Biochemist: The target is an HPr family phosphocarrier protein from Ferrimonas: MATRDVTIAAPYGLHTRPAAVLVRQAQRYDADIILHCDGEQANCKSLFKLQMLNLCHGSTVTIEATGDDADLALRELTKLLKELR

The starting binder is a nanobody, numbered sequentially along its chain: QVQLVESGGGLVQPGGSLRLSCAASGFTISDYDFNWYRQVPGQGLEWVTSIDPEGFAFYADSVKGRFTVSRDNPKSTVSLQMNSLKPEDTGVYYCMALNYSESRSRHWGQGTQVTVSS

Predicted starting complex, target first:
């Protein structure tokens, strides 16, 4: 299990459009990927579950990855989260 | 008095069409994502489609090519055109509006029943 913290830079938060991009990329990895925000968590491969988190601009989220490709997934998804608008 | 009201549900035969409407009042919808979910009897909520403030639409695999979501910001409405309906589309359809840009805002409608049966 590996984790990283990321601050959401997107000016409108991780609303549906950028959230869908994140989901699509997370689905490319075999690892289990969980996003944590404000004491809640969601499977990063489920758009519905992500929509239930408070993913506001300036919020810190923790990405947790578990599995054979977890380190790669974490690196690439952290980079993606920092770039999403 | 923030409110979302779904309408347009009903009983329809397989292969038929319905157009659902989600009418918003008490807030400006222009910066909101809108989402359609459905409650299938005996199951939890299932995501159906979403539309963002710029009009980009996203669909669940089970409805792609059959459903079209649209928004009319001046009229404060979001619509879901449902074509080629199947019995498995039966359920209560809810719209939900979501905005993260200022304070977290999540508004739910009361739902409208869609029944697809012979």
């Amino acid at each position: 299990m590996a984790t990283r913290d990321v601050t959401i830079a997107a000016p409108y938060g991780l609303h549906t459009r950028p959230a869908a991009v994140l989901v699509r990329q997370a689905q490319r990895y075999d690892a289990d990927i969980i996003l944590h925000c404000d004491g809640e968590q969601a499977n990063c491969k489920s758009l519905f579950k992500l929509q239930m988190l408070n993913l506001c601009h300036g919020s810190t989220v923790t990405i947790e990855a578990t599995g054979d490709d977890a380190d790669l997934a974490l690196r690439e998804l952290t980079k993606l989260l920092k770039e999403l608008r | 008095q923030v409110q979302l009201v779904e309408s347009g549900g009903g009983l329809v035969q397989p292969g038929g069409s319905l157009r659902l409407s989600c009418a918003a009042s008490g807030f400006t919808i222009s910066d909101y994502d809108f989402n359609w979910y459905r409650q299938v009897p005996g199951q939890g909520l299932e995501w159906v489609t979403s539309i963002d403030p710029e009009g980009f639409a996203f669909y669940a695999d089970s409805v792609k090519g059959r459903f079209t979501v649209s928004r009319d910001n001046p009229k404060s409405t979001v619509s879901l055109q449902m074509n080629s309906l199947k019995p498995e589309d039966t359920g209560v359809y809810y719209c939900m509006a979501l905005n993260y840009s200022e304070s977290r805002s999540r508004h739910w409608g009361q739902g409208t029943q869609v029944t697809v049966s012979s």

Where does it sit?

Structural biologist: Across target helices bearing T16, R17, L47, F48, Q51 and M52, and the loops Y12 to H15 and L53 to C56. All structures and outcomes here come from computation, not from an assay.

Biochemist: The start is our first reference. Its D33, in CDR1, hydrogen-bonds to target T16, while Y100, in CDR3, lies against both target loops. Is D33H+Y100I enhancing, neutral or detrimental?

Structural biologist: Detrimental, by prediction. No reliable binding pose emerges, so neither mutation can be singled out.

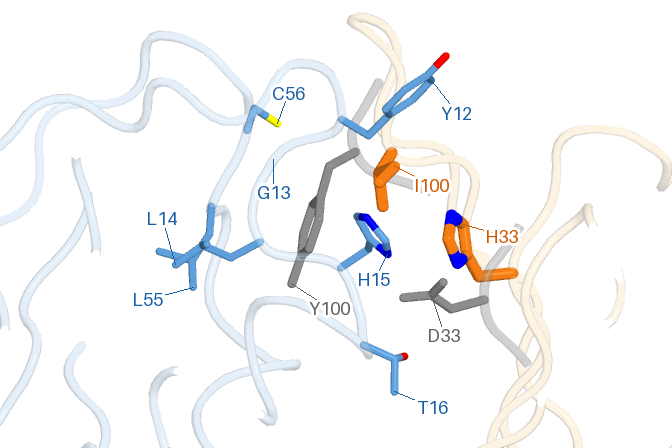
D33H+Y100I near target H15, T16 and C56, with old side chains gray, new ones orange and target residues blue. In every panel, a dashed line is a polar contact in that particular model; the text counts only contacts that most of the models share.

Biochemist: Is D33L alone, replacing that partner of target T16, an upgrade or a downgrade?

Structural biologist: A predicted downgrade, with uncertain placement. Leucine's side chain cannot hydrogen-bond, which probably costs a polar anchor.

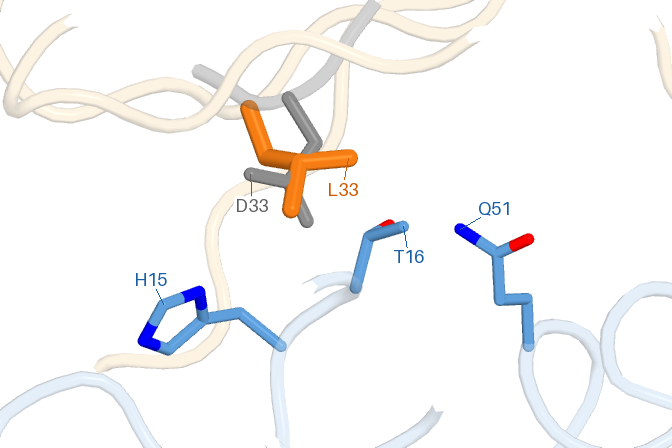
D33L near target H15, T16 and Q51.

Biochemist: S101 in CDR3 only grazes target Y12. Does S101Y favor binding or disfavor it?

Structural biologist: Neither, as modelled. The new ring rests against Y12, apparently without benefit, so serine stays.

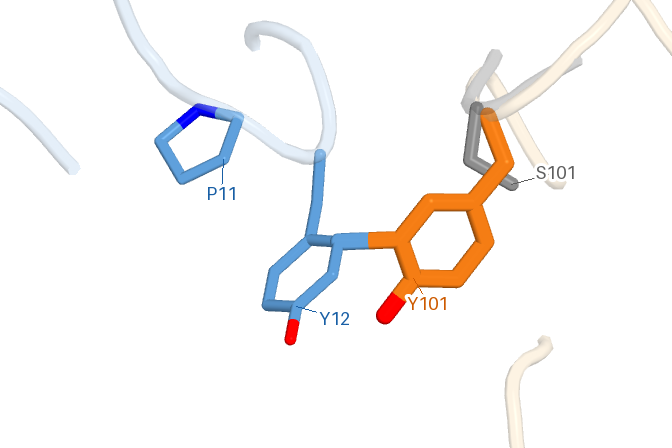
S101Y near target P11 and Y12.

Biochemist: S50 in CDR2 touches target T16 and hydrogen-bonds to Q51. What is your view of S50I?

Structural biologist: It is predicted to disfavor binding, and no dependable pose results. A branched hydrocarbon may suit this polar spot poorly.

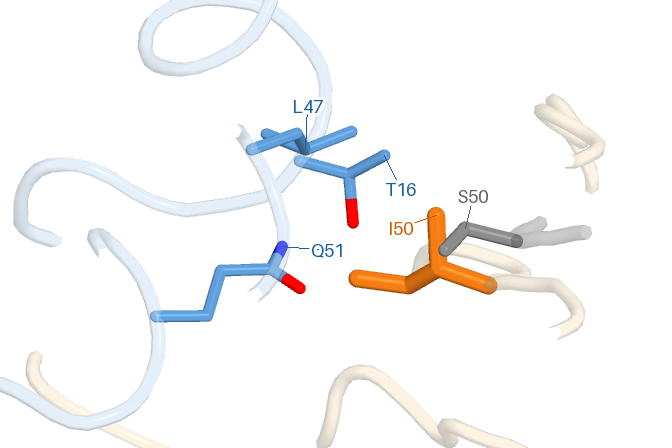
S50I near target T16, L47 and Q51.

Biochemist: Binder F34 makes no lasting contact, while F58 in CDR2 covers target T16, R17 and A20. Is F34M+F58L stronger or weaker than the reference?

Structural biologist: Computed to be about on par, and not kept. Leucine retains T16 and A20, but both it and binder D52 lose target R17. Binder W47 gains target F48, perhaps compensating.

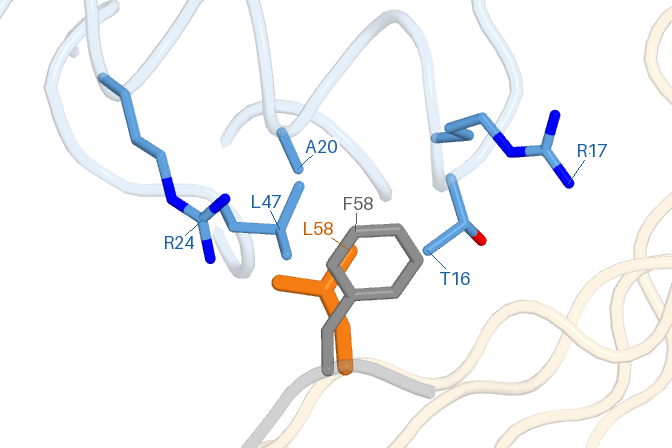
F58L near target T16, R17 and A20.

Biochemist: Binder Y100 spans the target loops, and R104, also in CDR3, hydrogen-bonds to target M52, L53 and N54. Would Y100T+R104Q raise or lower binding?

Structural biologist: Neither is expected. Threonine bonds to the backbone of target Y12, and glutamine holds L53 and N54. Binder N35 and W108 gain target T16 and F48 respectively, possibly offsetting the lost packing.

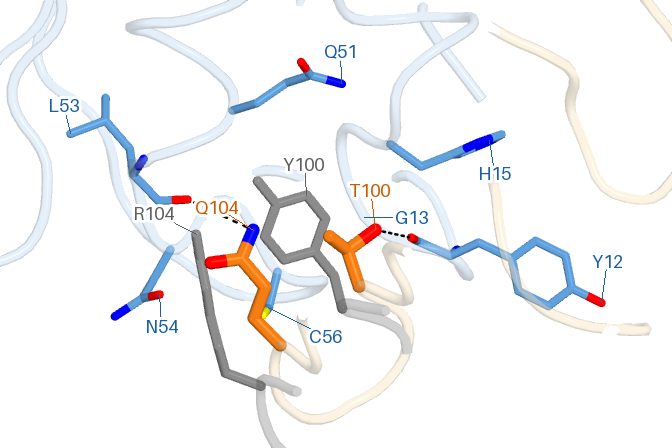
Y100T+R104Q near target Y12, L53 and N54.

Biochemist: Back to S50, beside target T16 and Q51. How would you classify S50D?

Structural biologist: Detrimental in the prediction, with no trustworthy pose. Aspartate is polar, but burying its charge may be costly.

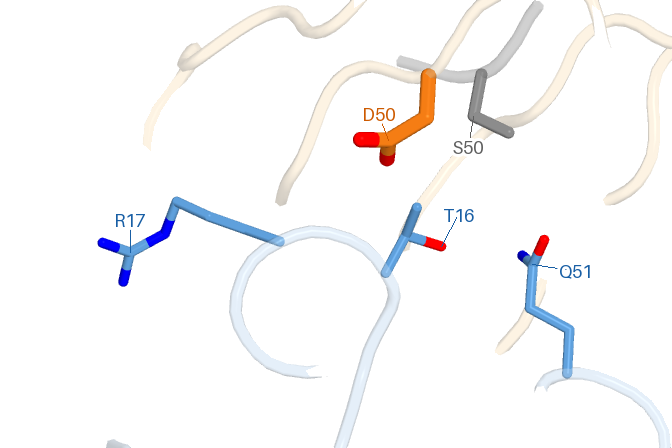
S50D near target T16, R17 and Q51.

Biochemist: Y100E+S101V replaces the tyrosine on the target loops and the serine near target Y12. Upgrade or downgrade?

Structural biologist: A computed downgrade. The complex is too uncertain for contacts to explain it, and the start remains the reference.

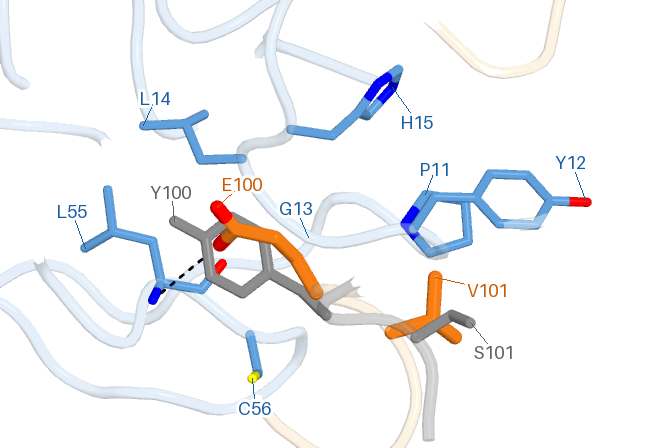
Y100E+S101V near target Y12, H15 and C56.

Biochemist: D52 in CDR2 leans on target R17, while N99 in CDR3 has no stable partner. Does D52E+N99L favor or disfavor binding?

Structural biologist: Favors it, by prediction, and becomes the reference. E52 forms a salt bridge with R17, plausibly through its longer reach. Binder W108 gains target F48 and M52, while Y100 loses its bonds to the target backbone. L99 makes no consistent contact but could act indirectly, so the credit belongs to the pair.

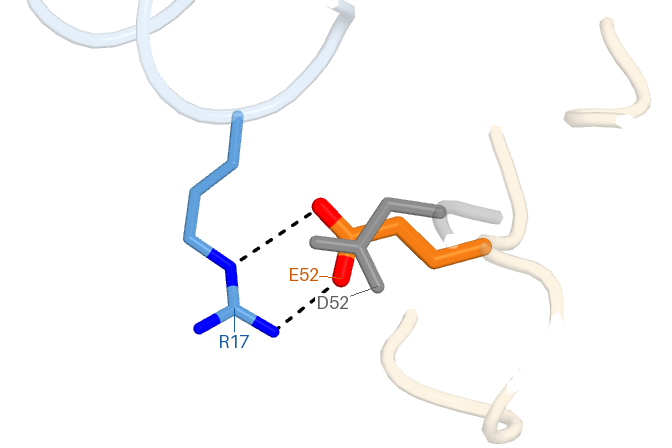
D52E near target R17.

Biochemist: S50 now only brushes target T16 and Q51, as CDR3's E102 does target C56. How do you read S50N+E102Q?

Structural biologist: It neither favors nor disfavors modelled binding and is dropped. N50 hydrogen-bonds to T16, Q102 stays peripheral, and binder N35 switches from target Q51 to T16. Position 50 seems to accept neutral polar side chains.

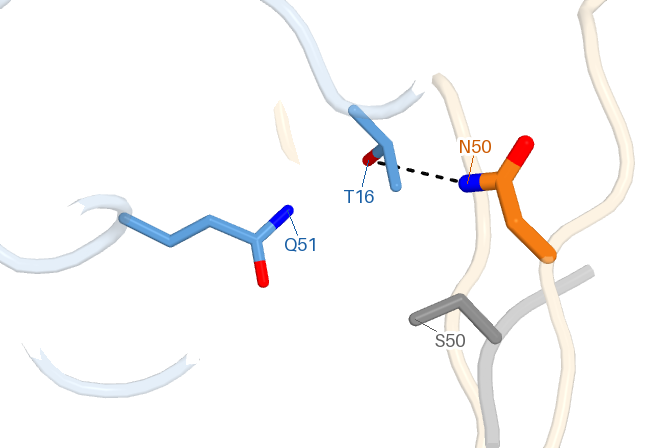
S50N near target T16 and Q51.

Biochemist: F58 still covers target T16, R17 and A20. Is the F58Y variant stronger or weaker?

Structural biologist: Predicted to be far weaker, with no credible placement. There may be no room for the added hydroxyl against that helix.

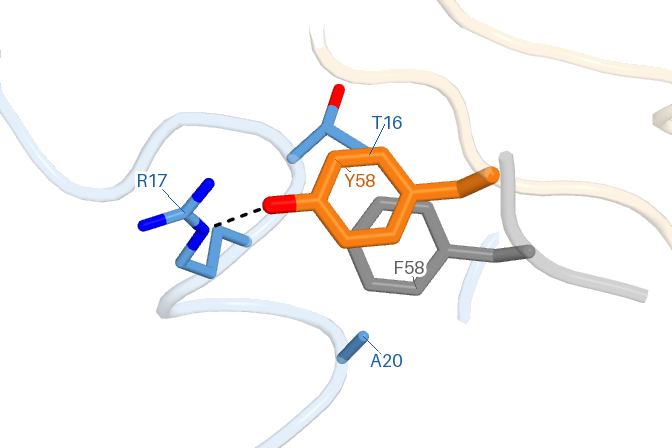
F58Y near target T16, R17 and A20.

Biochemist: Would F58L, replacing the same ring, raise or lower binding?

Structural biologist: Raise it, the prediction says, making this the reference. Leucine touches only target T16, while binder D33 gains target H15 and binder S50 settles against T16. A smaller side chain may let its neighbors seat better. The earlier neutral round with F58L included F34M and lacked D52E+N99L, so context appears to matter.

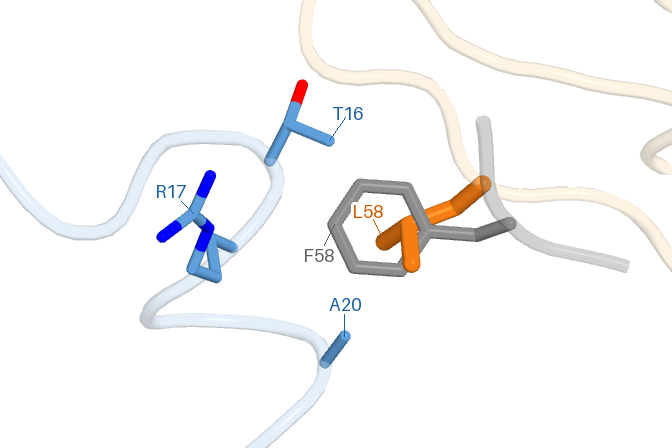
F58L near target T16, R17 and A20.

Biochemist: L58 touches target T16, and S105 in CDR3 has no regular contact. Is L58F+S105G enhancing, neutral or detrimental?

Structural biologist: Detrimental, as computed. Phenylalanine regains target R17, but binder D33 and E52 lose target H15, and binder K64 nears the like-charged target R24. That fits a preference for leucine, though glycine's flexibility could contribute.

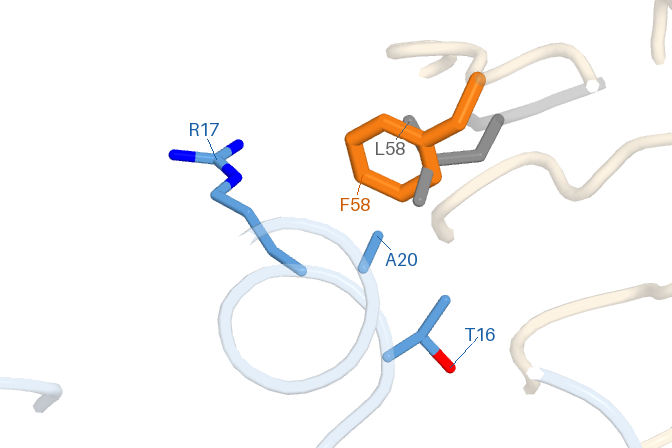
L58F near target T16, R17 and A20.

Biochemist: R104 bonds to the backbone of target M52 and lies along L53 and N54. Is R104W an upgrade or a downgrade?

Structural biologist: A large predicted upgrade, and our new reference. Tryptophan spreads over target G13, L14 and L53 through C56, so its broad ring probably fits across both loops better than a flexible arginine. Binder D61 also gains a salt bridge to target R24, although D33 loses target H15 and the T16 backbone.

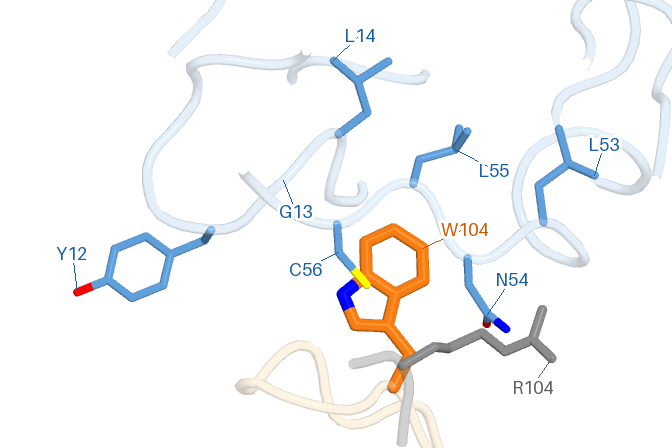
R104W near target G13, L14 and L53 through C56.

Biochemist: F56 in CDR2 rests on target R17. Does F56Y favor binding or disfavor it?

Structural biologist: Neither, the prediction suggests. Tyrosine rests on R17 too, so the ring is likely what counts. Phenylalanine stays.

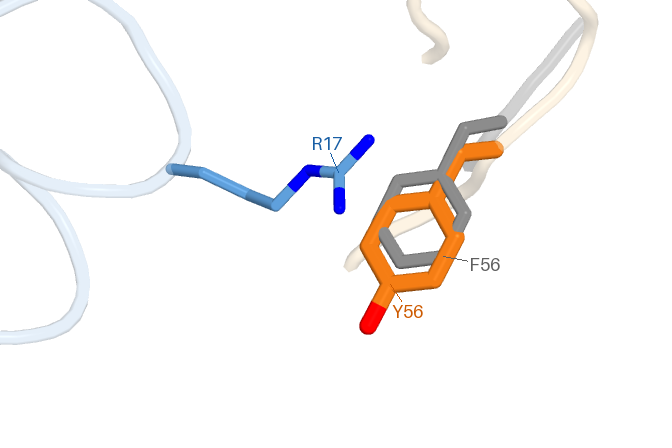
F56Y near target R17.

Biochemist: S101 has no persistent target contact in this reference. What do you make of S101Y here?

Structural biologist: It disfavors computed binding. Tyrosine again meets target Y12, and binder D33 regains hydrogen bonds, so the contacts leave the decline unexplained.

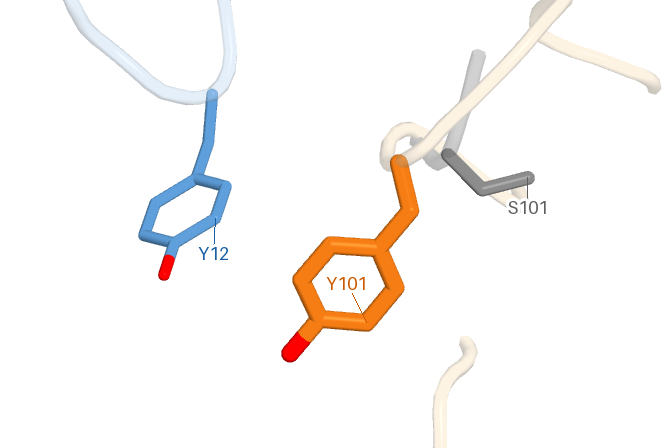
S101Y near target Y12.

Biochemist: F56 sits on target R17, and R106 in CDR3 touches target M52 and hydrogen-bonds to Q51, L53 and N54. Is F56E+R106F stronger or weaker?

Structural biologist: Far weaker by prediction, without a settled pose. Losing the ring at 56, the arginine's hydrogen bonds, or both could be responsible.

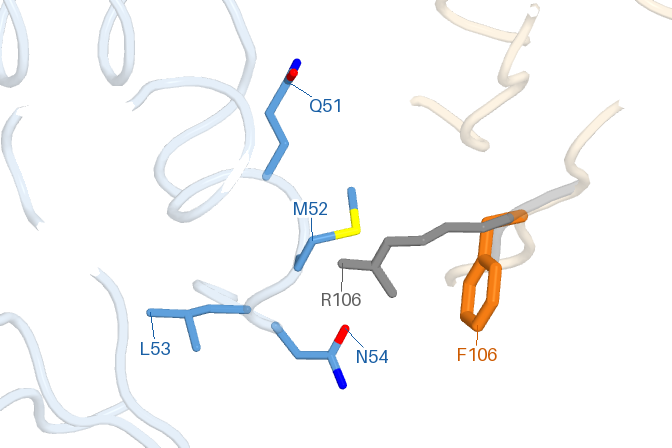
R106F, laid onto the earlier design's pose, near target Q51 through N54.

Biochemist: Y100 now lies against target H15 and hydrogen-bonds to T16. Would Y100L raise or lower binding?

Structural biologist: It is expected to lower it. Leucine keeps H15 but not the T16 bonds, and the bridge from binder D61 to target R24 disappears. Tyrosine's hydroxyl probably matters in this arrangement, although threonine was tolerated earlier alongside R104Q.

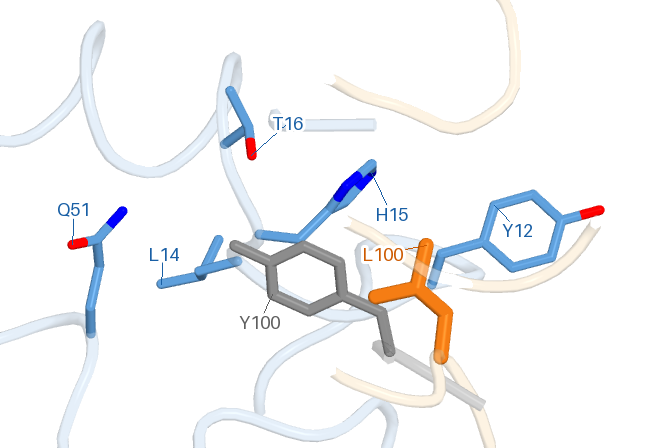
Y100L near target H15, T16 and Q51.

Biochemist: Which design comes out best overall?

Structural biologist: The one carrying D52E+F58L+N99L+R104W, predicted to bind far better than the start, with moderate confidence in its interface: QVQLVESGGGLVQPGGSLRLSCAASGFTISDYDFNWYRQVPGQGLEWVTSIEPEGFALYADSVKGRFTVSRDNPKSTVSLQMNSLKPEDTGVYYCMALLYSESWSRHWGQGTQVTVSS

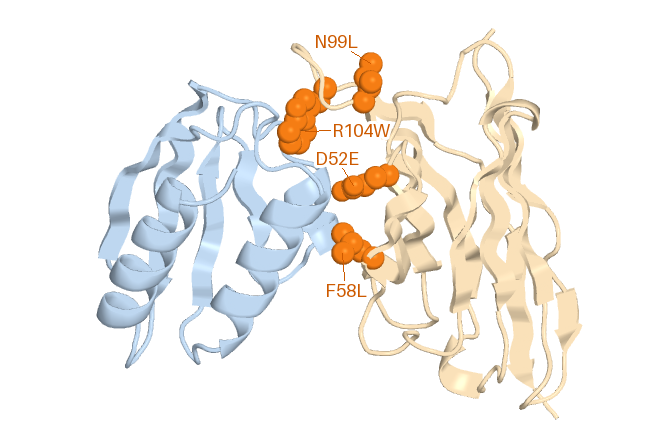
The final complex, with the target pale blue, the binder pale orange and the side chains of D52E+F58L+N99L+R104W as orange spheres.

Biochemist: So what does this target want from a binder?

Structural biologist: The predictions favor tryptophan at binder position 104 across the target loops, tyrosine at 100 beside target H15 and T16, and leucine at 58 against the adjoining helix. Around target R17, they favor an aromatic ring at 56 and glutamate at 52, the latter seen only together with L99.

The best design also keeps binder D33, N35 and R106 for hydrogen bonds and D61 opposite target R24. Its framework residues Y37, L45, W47 and W108 cover the target's hydrophobic L47, F48 and M52. Binder position 50 appears to need a small, neutral, polar side chain.

The predictions argue against leucine at 33, isoleucine or aspartate at 50, tyrosine at 58, leucine at 100 and the F56E+R106F pair. Tyrosine at 101 adds a contact with no predicted gain, and in the best design it is a liability.